The starting design is a nanobody that sits against an ANTAR domain-containing protein from Streptomyces, holding on mainly through CDR3, with help from CDR2.

Target sequence: MFDAHLTERGGDGCRTGEALVRELEEEIKELRSALTANAPVDQAIGVILAVAQTTAADAWDDLREMSMRTGVRLGALAEQVVEWGRTGLLSDDIRAELERRLTVRSTEHRARRQPTRGIPPR

Starting nanobody: QVQLVESGGGLVQAGGSLTLSCVASGRTSSIGAMGWFRQAPGKEREFVAAILLSGGNTNYADSVKGRFTISRDDAKNTVYLQMNSLKPEETAVYYCAADSLLVLTRSPKFYDYWGQGTQVTVSS

Co-folded model of the target and the binder:
Amino acid sequence: MFDAHLTERGGDGCRTGEALVRELEEEIKELRSALTANAPVDQAIGVILAVAQTTAADAWDDLREMSMRTGVRLGALAEQVVEWGRTGLLSDDIRAELERRLTVRSTEHRARRQPTRGIPPR
Amino acid sequence: QVQLVESGGGLVQAGGSLTLSCVASGRTSSIGAMGWFRQAPGKEREFVAAILLSGGNTNYADSVKGRFTISRDDAKNTVYLQMNSLKPEETAVYYCAADSLLVLTRSPKFYDYWGQGTQVTVSS
Repeated sequence: MFDAHLTERGGDGCRTGEALVRELEEEIKELRSALTANAPVDQAIGVILAVAQTTAADAWDDLREMSMRTGVRLGALAEQVVEWGRTGLLSDDIRAELERRLTVRSTEHRARRQPTRGIPPR
Repeated sequence: QVQLVESGGGLVQAGGSLTLSCVASGRTSSIGAMGWFRQAPGKEREFVAAILLSGGNTNYADSVKGRFTISRDDAKNTVYLQMNSLKPEETAVYYCAADSLLVLTRSPKFYDYWGQGTQVTVSS
């Protein structure tokens, strides 16, 4: 969510209305640009959420850690994760890191109705 | 945990067709993708085709595109490889493999489960 701020009060005339419309159009354009720049990361978080059945914060950490460990920039990694969701295709090194993250999380989640020791998660 | 059993191999003349089948049993709910690999004598195992078990996306080796078709029957836990216009170079043992993730990977190292293989011989 971006910091959009209205700089004018209501009650303006027609000429001021045209200036306000132009200003709002510029703000909409800026907001749309920011949303576009962040969309792949948000979409990739959603893919990881669904696969790992975890929180958005954990999914973001997974994506960030995958980026650091593979050396792929976060935005480019996010685009690959989204593409994987569409096509099933994923590079071997990112696939290996994804599997590592899913394995760690699966191990931390206890299987339903299995006799295991430890503190139940909340 | 997962067992894979191939069938449908045999002898066929060049230009002919065969359909291979692979039946999965055991913990099949843990499988995300299945595929076919082949290994000719003295050569490394090579990727042929793979299919996601959700959504149905496929991936083919360039050498078989347009001639081979991978498909699945979810009710039977079976994946098929329809091979048309077979060439003598495609004589090999064909292996079924299964991957726990929904990834169309070409690298055999990521497949956790393997069948025993079925011989396909294409005569000149």

Numbering runs sequentially along each chain, not by an antibody scheme. Nothing here is measured in a lab: the structures and the effect of each change are all computed.

The site is a short target loop, G88 to L90, and the helices flanking it. From CDR2, N57 hydrogen-bonds to the backbone of target R86 and T87, and N59 rests on target L89. In CDR3, residues 101 to 104 lie across target W84, R95 and the loop, while D99, S107 and F110 meet the helix bearing target D92 and R95.

Trial 1 makes two replacements, V to T at position 103 and F to R at position 110. The valine packs against target W84 and R95, and the phenylalanine against D92, R95 and A96. The variant is predicted to bind worse and has no reliable pose. Both changes make a packing residue more polar, and one brings positive charge near target R95, so either could be responsible.

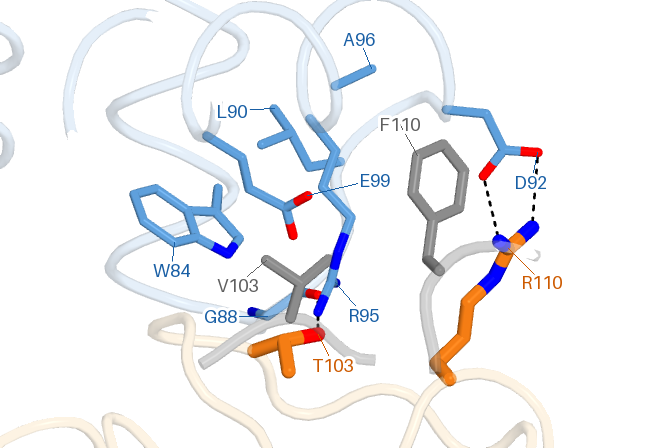
V to T at position 103 and F to R at position 110 near target W84, D92, R95 and A96, with old side chains gray, new ones orange and target residues blue. The close-ups each come from a single predicted structure, whose polar contacts are dashed; the text goes by what most predictions agree on, which may be fewer bonds.

Trial 2 changes S to Y at position 100, where the serine only grazes target E99. The predicted effect is negative. The model cannot place this variant confidently, perhaps because a large ring is hard to fit at the edge of the interface.

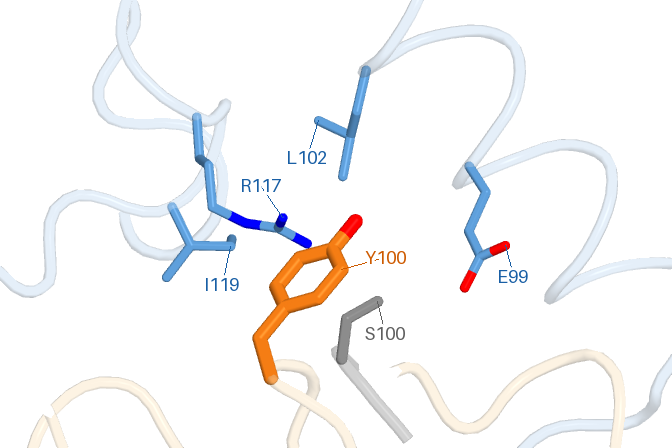
S to Y at position 100, with target E99, L102, R117 and I119.

Trial 3 swaps S to R at position 54, a CDR2 site with no steady target contact. It ranks higher and becomes the current lead. The pose shifts, but the arginine finds no lasting partner either, so the contacts do not explain the gain.

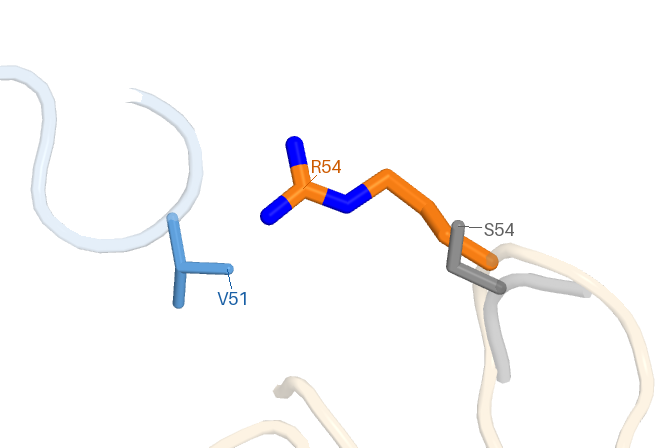
S to R at position 54, with target V51.

Trial 4 tests R to T at position 106 in CDR3, where the arginine has no regular contact with the target. The ranking is essentially unchanged, and the current lead keeps R106. Threonine also stays clear of the target, which suggests that little depends on this side chain.

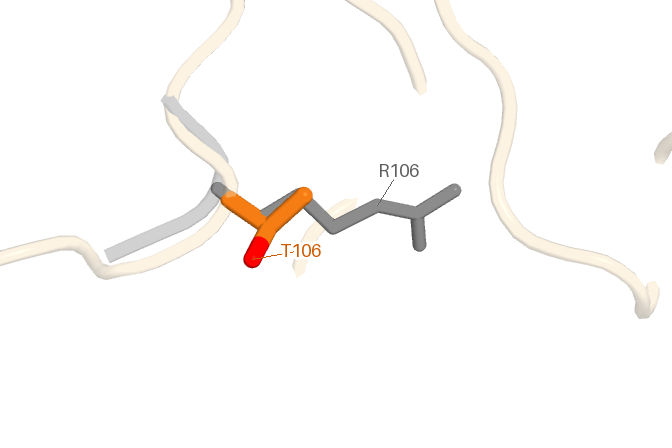
R to T at position 106, with no target residue close enough to draw.

In trial 5 the replacement is L to G at position 52, whose leucine brushes target G88. This is predicted to impair binding severely, and no dependable pose emerges. So light a contact hardly accounts for the loss; the leucine may also support the binder's own loops.

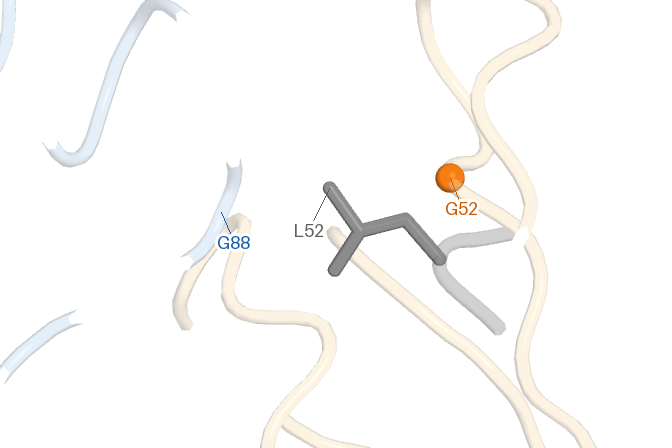
L to G at position 52, with target G88.

Trial 6 combines D to Y at position 99, L to R at position 101, L to Y at position 102 and F to L at position 110. In the current lead, D99 forms a salt bridge with target R95, L101 packs on R95 and E99, and the backbone of binder L102 hydrogen-bonds to W84. F110 lies against target D92, R95 and A96, with a backbone hydrogen bond to R95. The combination ranks far lower, with its placement uncertain. Much of the setting around target R95 is disturbed at once, so no single replacement can be blamed.

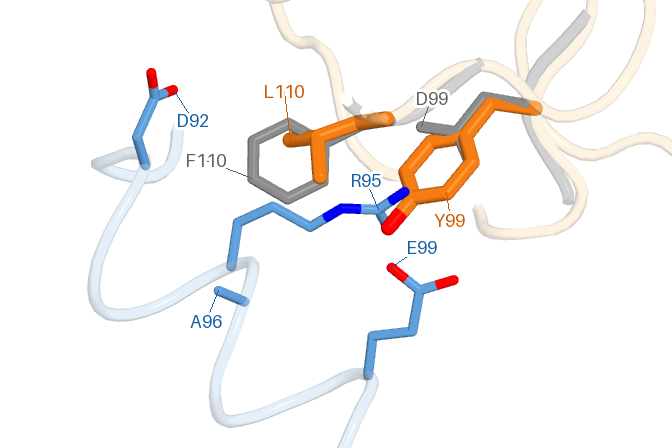
F to L at position 110 and D to Y at position 99, laid onto the earlier pose beside target D92, R95, A96 and E99.

Trial 7 pairs R to F at position 54 with L to I at position 104. R54 has no steady partner, whereas L104 packs on target G88 and L89 and makes a backbone-to-backbone hydrogen bond with G88. The pair underperforms in silico and yields no trustworthy pose. Losing the helpful arginine could matter, as could branching the side chain next to that backbone bond.

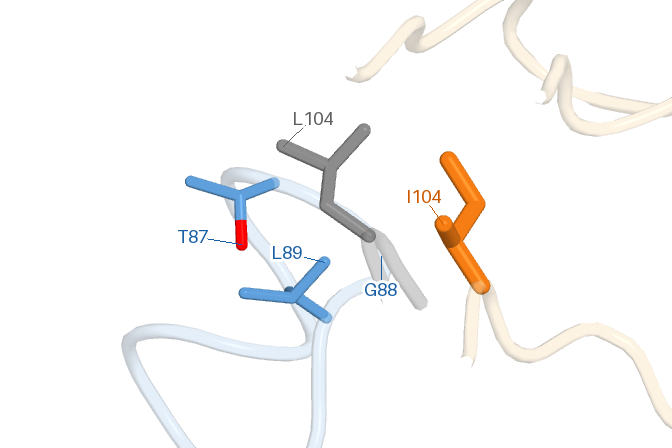
L to I at position 104, with target T87, G88 and L89.

Trial 8 changes L to E at position 101, where the leucine lies against target R95 and E99. Predicted binding is far worse, and the model settles on no arrangement. Glutamate might in principle pair with R95, but it also brings negative charge toward E99 and gives up a hydrophobic surface that probably suits the aliphatic stems of both target residues.

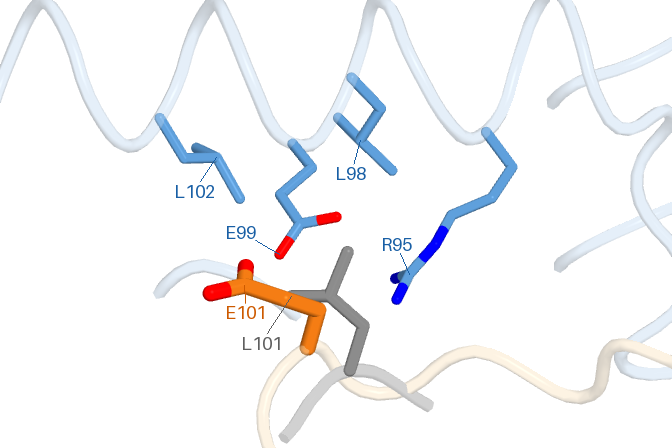
L to E at position 101, laid onto the earlier pose beside target R95, L98, E99 and L102.

Trial 9 returns to the leucine that skims target G88, with L to Y at position 52. The predicted effect is strongly negative, and the pose is unresolved. Since glycine and tyrosine both fare badly, the site seems to need a side chain of about leucine's size and shape.

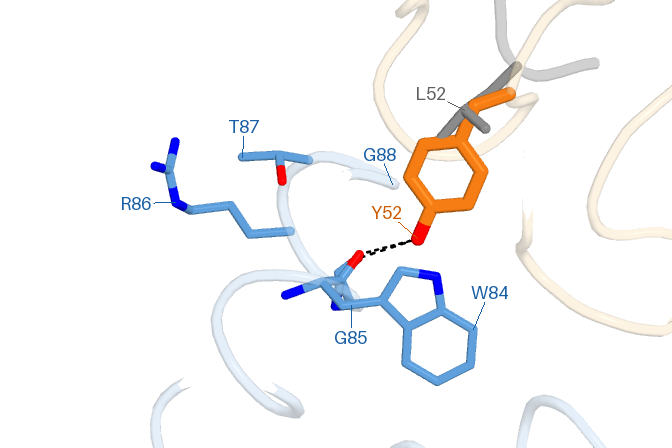
L to Y at position 52, with target W84 through G88.

Trial 10 makes the replacement S to D at position 107, where the serine hydrogen-bonds to target D92. The variant ranks far below the current lead and cannot be placed with confidence. The likely cause is that a hydrogen-bond donor has become a carboxylate facing another carboxylate.

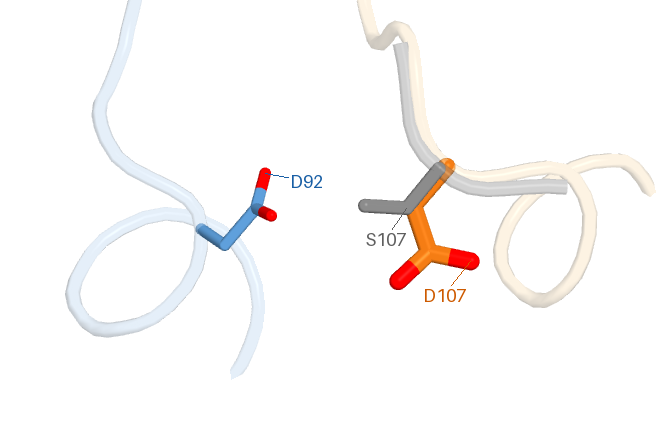
S to D at position 107, with target D92.

Trial 11 joins N to L at position 59 with L to R at position 101. The asparagine packs on target L89, and the leucine on R95 and E99. Together they are predicted to impair binding greatly, leaving no credible pose. An arginine beside target R95 is a plausible cause, though the change at 59 may contribute.

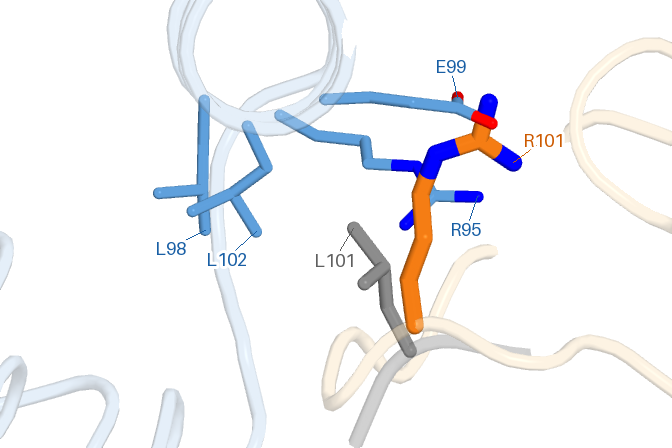
L to R at position 101, laid onto the earlier pose beside target R95, L98, E99 and L102.

Trial 12 brings together L to P at position 102 and R to T at position 106. Binder L102 engages target W84 through a backbone hydrogen bond, while R106 has no steady contact. This variant is predicted to bind far better, and both replacements pass into the current lead. P102 keeps the hydrogen bond and adds packing against target V51 and W84; T106 remains out of contact. Because the threonine alone made no real difference in trial 4, the proline probably supplies the gain. Its ring may both fill a hydrophobic spot and stiffen CDR3 in a suitable shape.

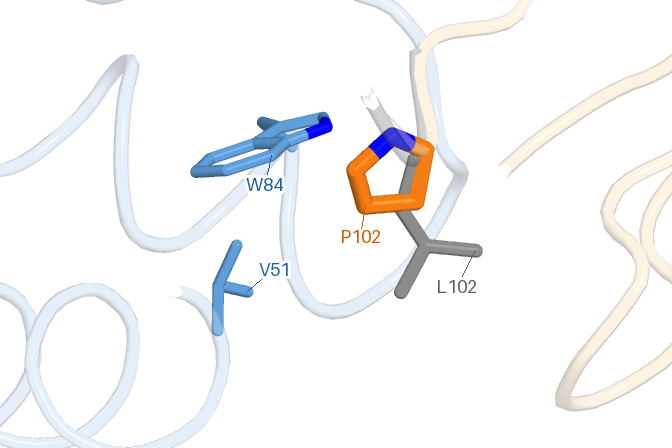
L to P at position 102, with target V51 and W84.

Trial 13 makes the replacements L to N at position 52, D to S at position 99, V to D at position 103 and F to L at position 110. L52 lightly touches target G88, D99 pairs with R95, V103 now packs on W84, L90 and R95, and F110 covers D92, R95 and A96. The set underperforms badly in silico, with no convincing pose. Losing the salt bridge, putting charge into a hydrophobic patch and shrinking F110 could each hurt, as could the polar residue at 52.

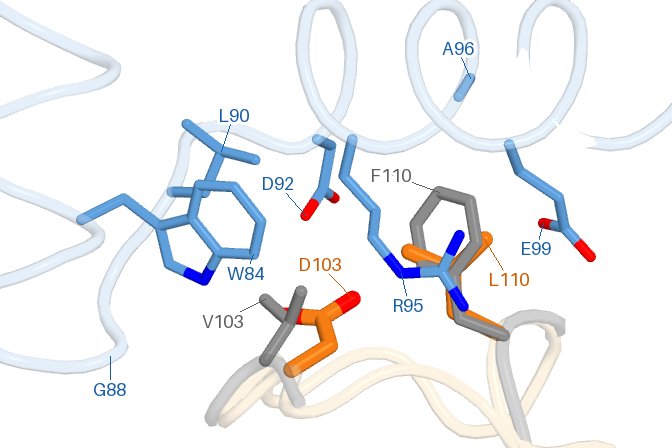
F to L at position 110 and V to D at position 103, laid onto the earlier pose near target W84, L90, D92, R95 and A96.

Trial 14 changes L to W at position 53, S to T at position 100, T to S at position 105 and S to N at position 107. L53 and S100 have no steady contacts in the current lead, T105 grazes target D92, and S107 hydrogen-bonds to it. The variant outperforms in silico, and the whole set is carried forward. N107 preserves the bond to D92, as an amide donor can, and S105 brushes target R95. W53 and T100 make no lasting contact, but the unchanged binder L52 now packs properly on target G88. Subtly better seating of the loops may be the reason, though no one replacement can take the credit.

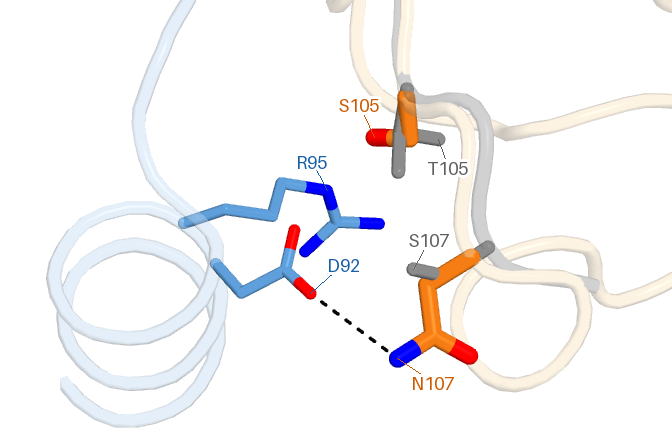
S to N at position 107 and T to S at position 105, with target D92 and R95.

Trial 15 tries L to I at position 104 by itself, at the residue that packs on target G88 and L89 and bonds to the G88 backbone. It is predicted to bind worse. Isoleucine keeps all those contacts, so they offer no explanation. Its branch close to the backbone may fit less comfortably, which would also agree with trial 7.

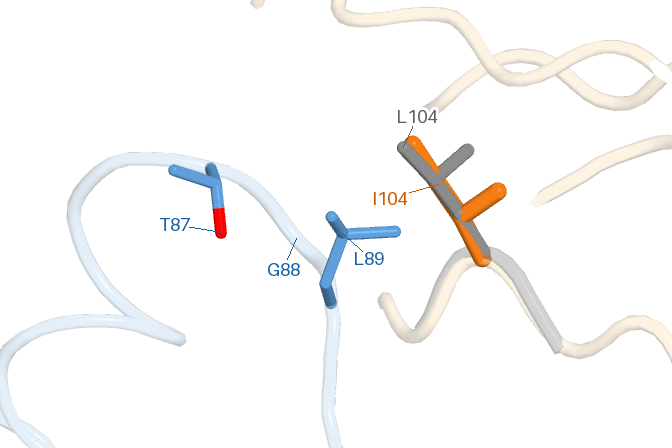
L to I at position 104, with target T87, G88 and L89.

Trial 16 combines L to V at position 101 with V to Q at position 103. L101 packs on target R95, L98 and E99, and V103 on W84, L90 and R95. The result ranks far lower. The pose shifts, and V101 lies against W84 and R95, no longer reaching L98 or E99. Q103 packs on L90 and R95 and hydrogen-bonds to R95 and the L90 backbone, but leaves W84. The new polar bonds apparently do not make up for the lost packing, though the two replacements cannot be separated.

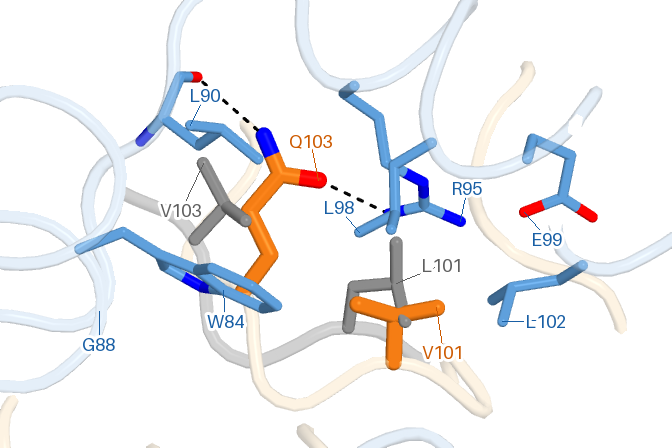
V to Q at position 103 and L to V at position 101, with target W84, L90, R95, L98 and E99.

The best design overall is the one from trial 14, which ranks far above the start and has a confidently predicted interface. It carries W53, R54, T100, P102, S105, T106 and N107.

Final nanobody: QVQLVESGGGLVQAGGSLTLSCVASGRTSSIGAMGWFRQAPGKEREFVAAILWRGGNTNYADSVKGRFTISRDDAKNTVYLQMNSLKPEETAVYYCAADTLPVLSTNPKFYDYWGQGTQVTVSS

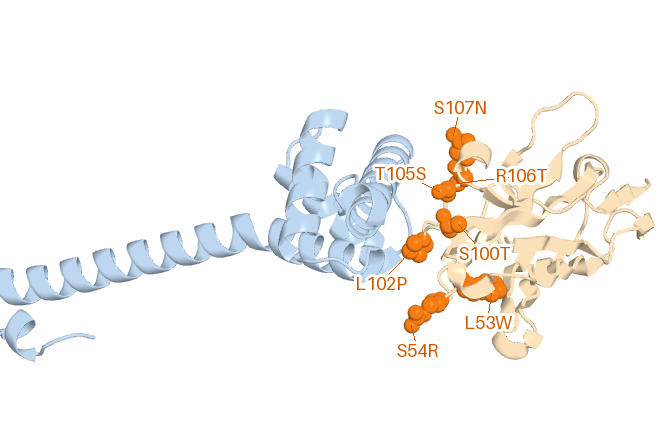
The final complex, with the target pale blue, the binder pale orange and the side chains that differ from the start as orange spheres.

For this target, the predictions favor a closely fitted hydrophobic stretch in CDR3: leucine at 101 against target R95, L98 and E99, proline at 102 against V51 and W84, valine at 103 against W84, L90 and R95, and leucine at 104 on the G88 and L89 loop. Around it they favor a neutral hydrogen-bond donor at 107 for target D92. An acid at 99 for target R95 and an aromatic ring at 110 also look worth keeping, although they were changed only in combinations. In CDR2, the preferred design retains L52, N57 and N59 along target R86 to L89, and R54 helps for reasons the contacts do not reveal.

The predictions argue against an acid at 101 or 107, glycine or tyrosine at 52, tyrosine at 100 and even isoleucine at 104. Less certainly, they discourage arginine at 101 and polar residues at 103. Position 106 appears tolerant, and binder D112 sits close to the like-charged target E99, a possible repulsion that remains untested.